# Nanobody mutations against a WXG100 family protein

The target is a WXG100 family type VII secretion target from Erysipelotrichaceae, possibly a single domain of it.

Target sequence: MSGGSYSYVYCRVEEECVNRMFDSQLNEMMKDLVKVLHDLEWWQSSDTGEDTYRRAVTEFKKKWFKQTKIDVQKQIESEFEKTKDELMKEFKYLNDDE

Starting nanobody, numbered sequentially like the target: QVQLVESGGGLVRTGGSLRLSCAASGSSVGFGVMKWYRQAPGLQREWIATITGLGLVYYASSVEGRFTGSRENEETVYLYLNNLEPEDTAVYYCEVILKRNYRGYWGQGTQVTVSS

This is the structural model for those sequences.
Amino acid sequence: MSGGSYSYVYCRVEEECVNRMFDSQLNEMMKDLVKVLHDLEWWQSSDTGEDTYRRAVTEFKKKWFKQTKIDVQKQIESEFEKTKDELMKEFKYLNDDE
Amino acid sequence: QVQLVESGGGLVRTGGSLRLSCAASGSSVGFGVMKWYRQAPGLQREWIATITGLGLVYYASSVEGRFTGSRENEETVYLYLNNLEPEDTAVYYCEVILKRNYRGYWGQGTQVTVSS
């Protein structure tokens, strides 16, 4: 389903919440939420963009949620494993025919 | 009646730049999000950028860093196309989503042609 799969909720949040929370930090949070909701609707309306959504969520949580040492450690370990897996794919394609 | 008019397309050399404009008119409920798409011959339409009612801009990865969107006012947005390549050749479309009722309207498109 292309476009509008969440009934333009990111538009509604921008219209109804951004600059209307009577608190500067809440207004800033609502602006960042618009990005997350836009990327969610984009991903669910097309076959592309899941990584874009996942990055938006990660950045939102980093800015607005308190992270624990364990949360940060898990993030580092995950990125390391992802990089290792990518490099091992390249190694796997090396020609070893002699 | 809602009308969207894109303009600013043309022929440019590889590495060149253009500024596209999209102007909306004819709505009493106001104009919300405006989006840029492009469609090359024989391909599906590709989302390029979203410019929200408050002027926040989001980009597709294929154009991030090269294209810049901006919003002059409720009715008018721009798309600055920099470092153009032949693969950017397409008809560029603007879509507006109205405030509150979220009806969408499209313009007729403006042709961008990038020569080598």
């Amino acid at each position: 389903m292309s476009g509008g799969s969440y009934s333009y909720v990111y538009c509604r949040v921008e219209e109804e919440c951004v600059n209307r929370m009577f608190d500067s930090q809440l207004n800033e949070m609502m602006k960042d939420l618009v990005k997350v909701l836009h990327d969610l609707e984009w991903w669910q309306s097309s076959d592309t963009g899941e990584d874009t959504y996942r990055r938006a969520v990660t950045e939102f949580k980093k800015k607005w949620f308190k992270q624990t040492k364990i949360d940060v450690q898990k993030q580092i370990e995950s990125e390391f494993e992802k990089t290792k897996d990518e490099l091992m794919k390249e190694f796997k394609y090396l020609n070893d025919d002699e | 009646q809602v009308q969207l008019v894109e303009s600013g397309g043309g022929l440019v050399r590889t590495g060149g730049s253009l500024r596209l404009s999209c102007a909306a008119s004819g709505s009493s409920v106001g104009f919300g999000v405006m989006k840029w798409y492009r469609q090359a011959p024989g391909l599906q339409r590709e989302w390029i950028a979203t410019i929200t009612g408050l002027g926040l801009v989001y980009y597709a990865s294929s154009v991030e860093g090269r294209f810049t969107g901006s919003r002059e006012n409720e009715e008018t947005v721009y798309l600055y196309l920099n470092n153009l390549e032949p693969e950017d050749t397409a008809v560029y479309y603007c879509e507006v989503i109205l405030k509150r009722n979220y009806r969408g309207y499209w313009g007729q498109g403006t042709q961008v042609t990038v020569s080598s």

All structures and outcomes here come from computer prediction rather than measurement, and real binding may differ.

## I97V/R103P

How does I97V/R103P in CDR3 compare with the starting nanobody, the first template?

Result: It is predicted to impair binding. In the template, Ile97 rests against target Tyr8, while Arg103 has no stable contact. The variant cannot be placed reliably, so either the shorter valine or proline's backbone constraint could be responsible.

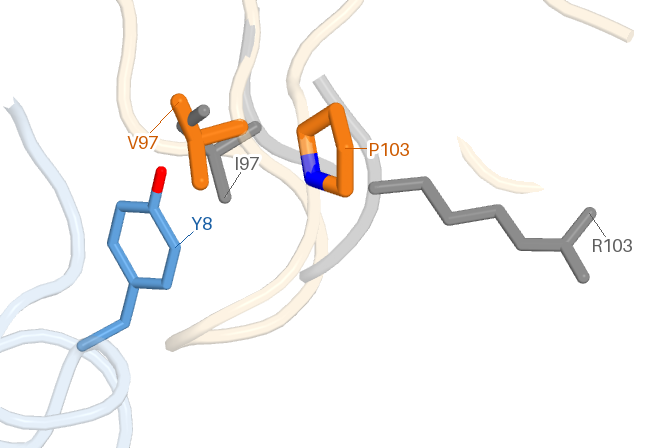
I97V/R103P overlaid on the template's pose near Tyr8, with old side chains gray, new ones orange and target residues blue. Here and below, any dashes link polar atoms that lie close in one sampled model; the text counts only contacts that most of the models share.

## L56R/R100K

What does L56R in CDR2 do together with R100K in CDR3?

Result: The pair is predicted to impair binding. Leu56 originally lies against target Lys31, and Arg100 only grazes target Glu15. No dependable pose emerges. Arginine beside Lys31 might bring charge repulsion, though the two mutations are not separated.

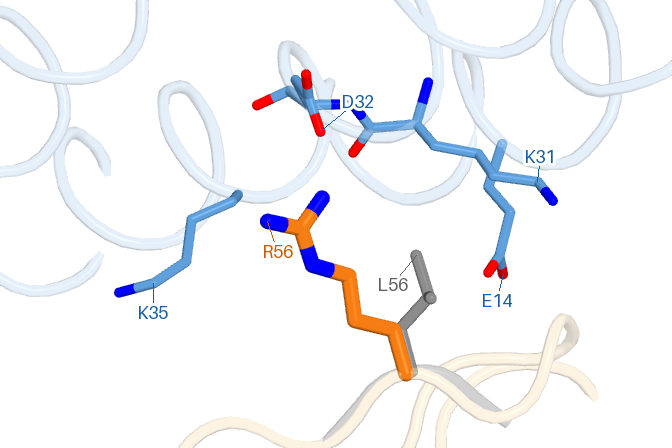
L56R overlaid on the template's pose, with target Glu14, Lys31, Asp32 and Lys35.

## V33S

What happens with V33S in CDR1?

Result: This mutation is predicted to improve binding greatly, and the variant becomes the template. Valine touches target Tyr10 and Cys11, whereas serine stays against Tyr10 and hydrogen-bonds to it. A small polar side chain appears to suit this spot, outweighing packing lost with target Tyr8, Glu14 and Val34.

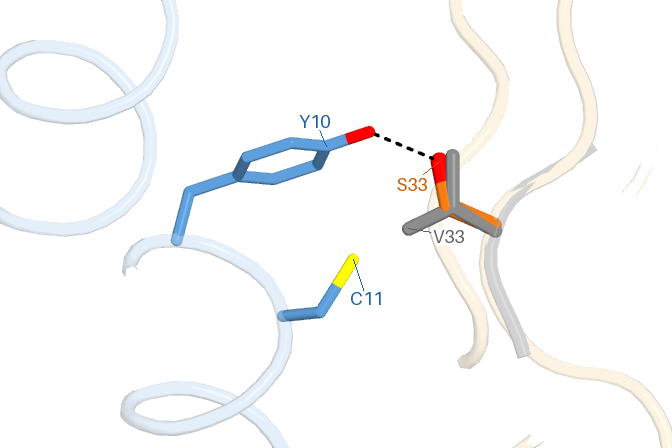
V33S with target Tyr10 and Cys11.

## R100Y/Y102W

How does CDR3 respond to R100Y/Y102W?

Result: These mutations are predicted to impair binding. In the new template, both the Arg100 backbone and Tyr102 hydrogen-bond to target Glu15. Tyr100 makes no lasting contact, and Trp102, lacking tyrosine's hydroxyl, keeps only the packing against target Cys11, Arg12 and Glu15. Losing both bonds plausibly explains the decline.

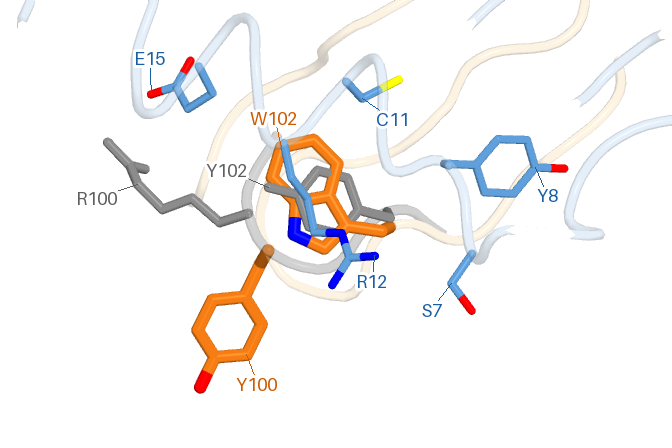
R100Y/Y102W with target Tyr8, Cys11, Arg12 and Glu15.

## Y58F/K99Y

What follows from Y58F in CDR2 with K99Y in CDR3?

Result: Predicted binding is essentially unchanged, so the template stays. Phe58 adds target Val34 to tyrosine's contacts with target Lys35 and His38. Where Lys99 simply touches target Glu15, Tyr99 hydrogen-bonds to it and meets Tyr8, Cys11 and Arg12. The binder's Lys35 and Tyr37 also gain hydrogen bonds. However, Arg100 loses its bond and Tyr102 some packing, so gains and losses may cancel.

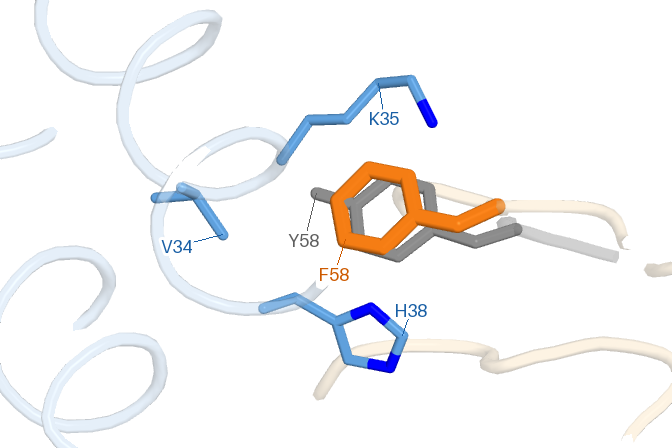
Y58F with target Val34, Lys35 and His38.

## T50Q

What is the effect of T50Q in CDR2?

Result: On its own, it is predicted to impair binding severely. Thr50 sits against target His38 and hydrogen-bonds to it, while the glutamine variant has no convincing pose. Glutamine can also form hydrogen bonds, so its extra length may be the problem.

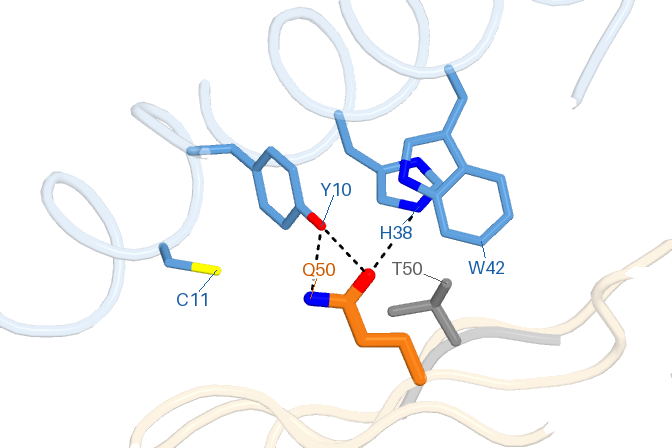
T50Q with target Tyr10, Cys11, His38 and Trp42.

## T52G/R100E

How does T52G in CDR2 fare alongside R100E?

Result: The combination is predicted to impair binding sharply. Thr52 and the Arg100 backbone hydrogen-bond to target Glu14 and Glu15, respectively, and the variant's position becomes uncertain. Glycine removes a hydroxyl, and glutamate brings negative charge toward an acidic patch. Either could be costly.

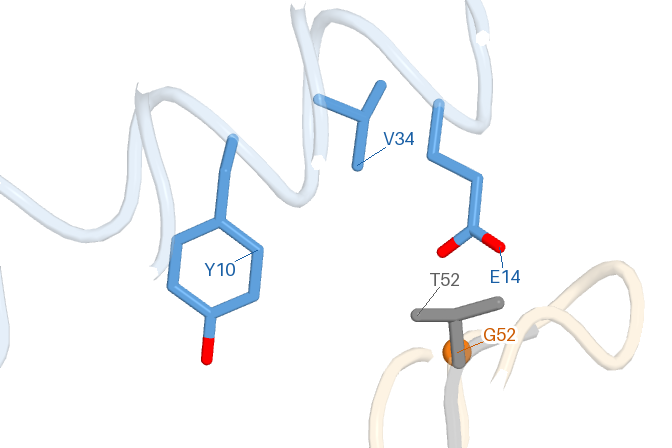
T52G with target Tyr10, Glu14 and Val34.

## S33P/R100E

What if R100E is paired with S33P?

Result: This variant is predicted to impair binding. Pro33 touches target Tyr10 and Cys11 but cannot supply serine's hydrogen bond. Glu100 loses the backbone bond to target Glu15, and Tyr102 stops packing there. Packing returns at target Tyr8, Glu14 and Val34, apparently without compensating.

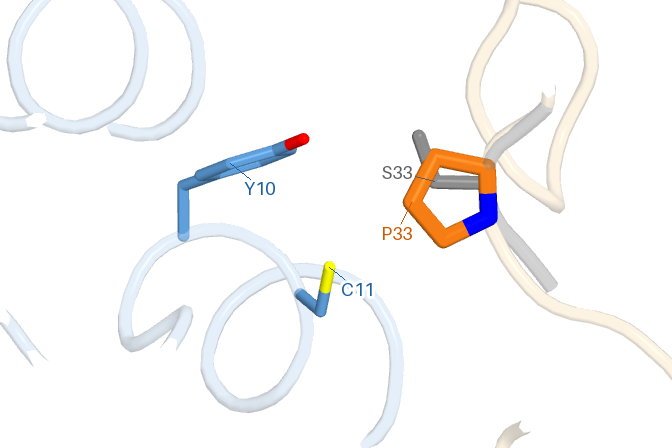
S33P with target Tyr10 and Cys11.

## L54W/L56Q

What does L54W/L56Q do in CDR2?

Result: It is predicted to impair binding. Trp54 keeps leucine's backbone bond to target Glu14 and its packing on Glu14 and Val18. Gln56 still touches target Lys31. Only Tyr102's packing against target Glu15 disappears, so the contacts offer little explanation.

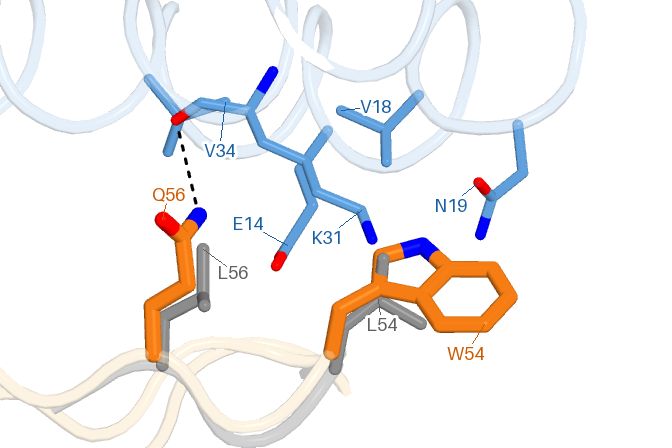
L54W/L56Q with target Glu14, Val18, Lys31 and Val34.

## S33K/L98F

What comes of S33K with L98F in CDR3?

Result: Together they are predicted to impair binding heavily. Ser33 hydrogen-bonds to target Tyr10, while Leu98 only brushes target Glu15. The variant finds no reliable placement. A long, charged lysine may not fit serine's site, although phenylalanine could contribute.

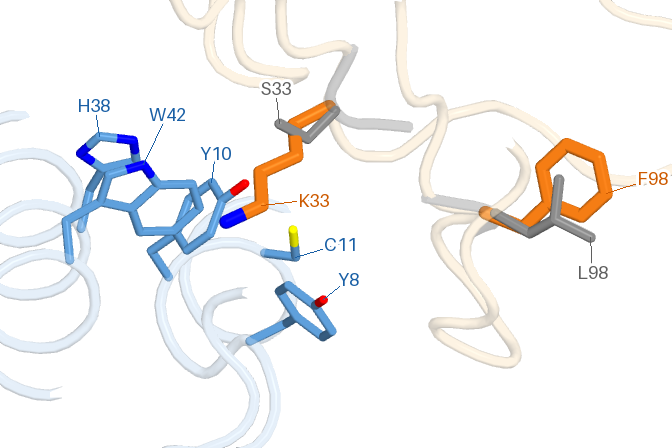
S33K/L98F overlaid on the template's pose, with target Tyr8, Tyr10, Cys11, His38 and Trp42.

## Y58F/E95D

How does Y58F behave with E95D in CDR3?

Result: This pair is predicted to improve binding, and both mutations enter the template. Phe58 again adds target Val34 to its contacts with target Lys35 and His38. Leu56 now reaches Val34 too, and Thr52 meets target Tyr10. Position 95 trades a faint contact with target Tyr8 for one with Met1. Better hydrophobic packing around Val34 is a plausible cause, but neither mutation is tested alone.

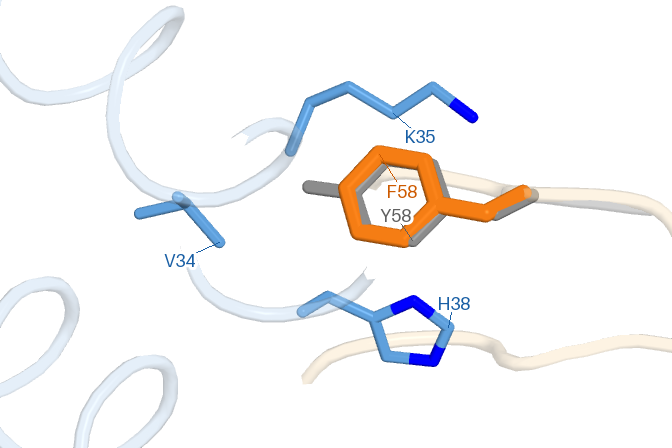
Y58F with target Val34, Lys35 and His38.

## L56F/R100E

What does L56F/R100E change?

Result: The variant is predicted to impair binding strongly. Leu56 touches target Lys31 and Val34, but the bulkier Phe56 keeps only Lys31. Glu100 again loses the bond to target Glu15, perhaps through repulsion. Ile97 gains target Cys11, while Thr52 loses its contact with Tyr10.

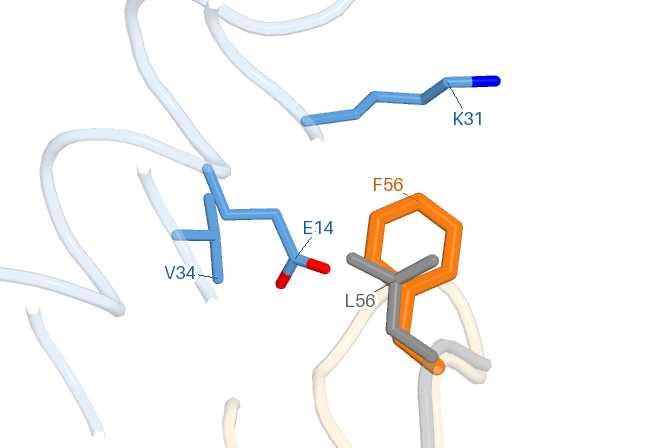
L56F with target Glu14, Lys31 and Val34.

## K35L/R100K

What happens when the binder takes K35L in CDR1 with R100K?

Result: The combination is predicted to improve binding and becomes the template. Like the lysine it replaces, Leu35 lies against target Trp42, whose ring may prefer an uncharged, hydrophobic neighbor. Lys100 preserves the positive charge and the backbone bond to target Glu15. Framework Tyr37 gains a hydrogen bond to Trp42, and Ile97 reaches target Cys11. Each mutation's share is unknown.

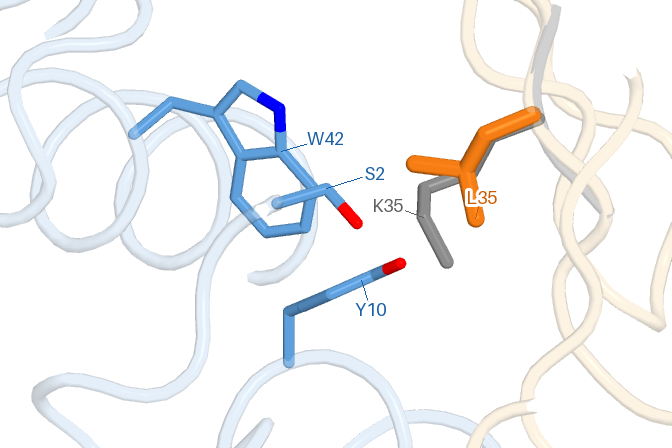
K35L with target Ser2, Tyr10 and Trp42.

## T50K

How does T50K affect the interface?

Result: This single mutation is predicted to impair binding drastically. Thr50 now nestles against target Tyr10 and His38, hydrogen-bonding to the latter. Lysine, like glutamine, yields no trustworthy pose, suggesting that the site has little room for a long side chain.

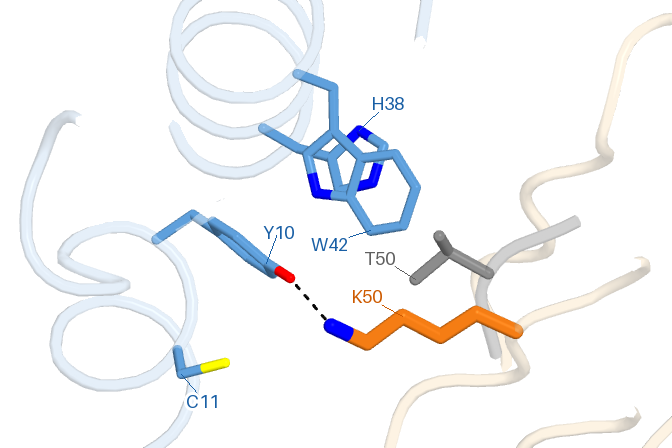
T50K with target Tyr10, Cys11, His38 and Trp42.

## L54F

What about L54F?

Result: Predicted binding stays about the same, and the template keeps leucine. Both residues rest on target Glu14 and Val18 and form a backbone hydrogen bond to Glu14. That bond needs no particular side chain, and the ring finds no new partner.

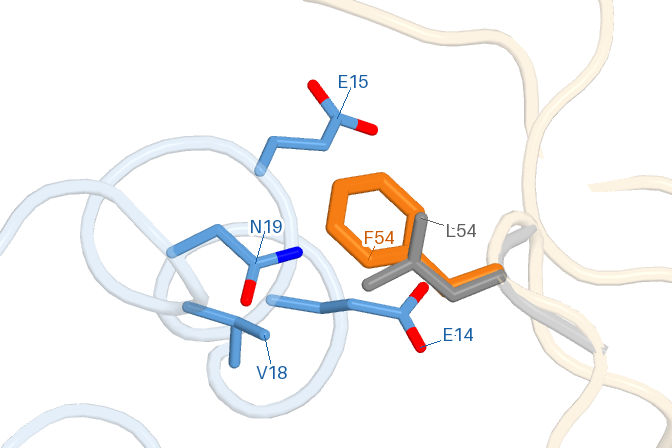
L54F with target Glu14, Glu15, Val18 and Asn19.

## S33V/F58Y

What does restoring two starting residues with S33V/F58Y do?

Result: The reversal is predicted to impair binding. Val33 regains target Cys11 but gives up the hydrogen bond to Tyr10. Tyr58 bonds to the backbone of target Lys35, yet both it and Leu56 lose target Val34, and Thr50 loses Tyr10. This fits the earlier advantage of serine, though it does not isolate position 58.

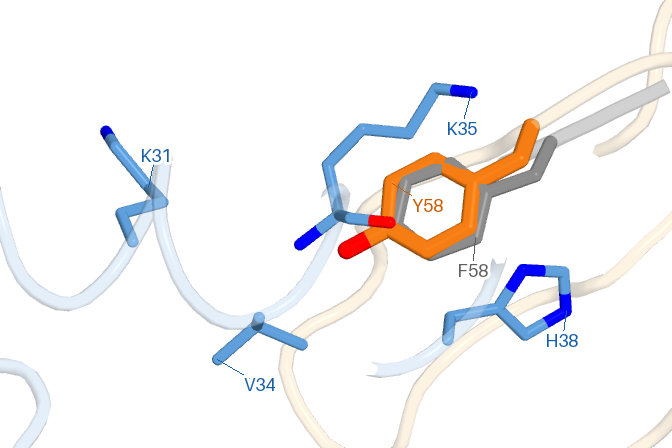
F58Y with target Lys31, Val34, Lys35 and His38.

## L35M/G53H

How does L35M fare with G53H in CDR2?

Result: The two are predicted to impair binding. Met35 still touches target Trp42, and His53 retains glycine's backbone bond to target Glu14. Elsewhere, Thr52 gains packing on Glu14, but Leu56 leaves target Lys31, and Lys99 and Lys100 lose target Glu15. The new side chains may shift how the loops sit.

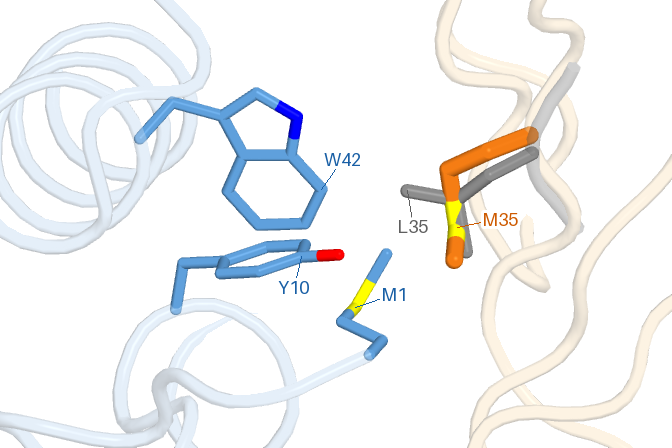
L35M with target Met1, Tyr10 and Trp42.

## S33K/G53T

What is the outcome of S33K/G53T?

Result: It is predicted to impair binding markedly. Ser33 and the Gly53 backbone hydrogen-bond to target Tyr10 and Glu14, respectively, and the variant has no credible pose. Lysine may again crowd position 33, or branched threonine may strain CDR2.

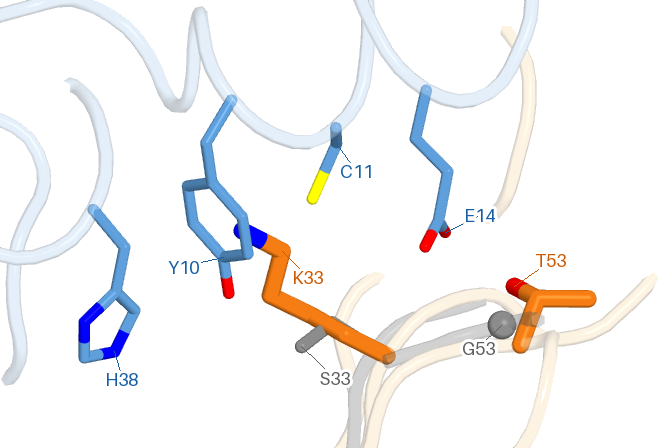
S33K/G53T overlaid on the template's pose, with target Tyr10, Cys11, Glu14 and His38.

## What this target wants from a binder

The best design carries V33S/K35L/Y58F/E95D/R100K. It is predicted to bind far better than the starting nanobody, with moderate confidence in the modelled interface.

Its sequence is: QVQLVESGGGLVRTGGSLRLSCAASGSSVGFGSMLWYRQAPGLQREWIATITGLGLVFYASSVEGRFTGSRENEETVYLYLNNLEPEDTAVYYCDVILKKNYRGYWGQGTQVTVSS

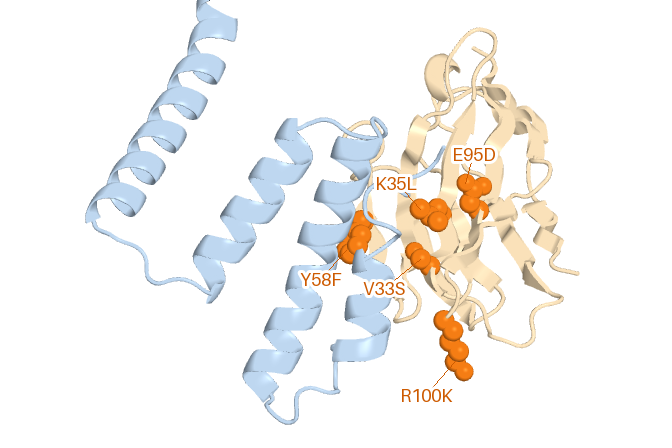
The whole complex, with the target pale blue, the binder pale orange and side chains that differ from the start as orange spheres.

The predictions most clearly favor short hydroxyl side chains at two binder positions: Ser33 for target Tyr10 and Thr50 for target His38. Both are supported by single mutations.

Around them, the models favor hydrophobic packing: Leu35 and framework Trp47 on target Trp42, Leu56 and Phe58 on target Val34, and Ile97 on target Tyr8 and Cys11. Position 54 accepts leucine or phenylalanine beside target Val18.

The acidic patch appears to want hydrogen-bond donors. Target Glu14 pairs with Thr52 and the backbone of Gly53 and Leu54. Target Glu15 pairs with Tyr102 and the backbone at position 100, where arginine or lysine keeps the bond.

The predictions argue against long side chains at position 50 and valine at 33. Lysine or proline at 33, glutamate at 100, and replacements for Gly53 or Leu56 also look unfavorable, although these appear only alongside other mutations.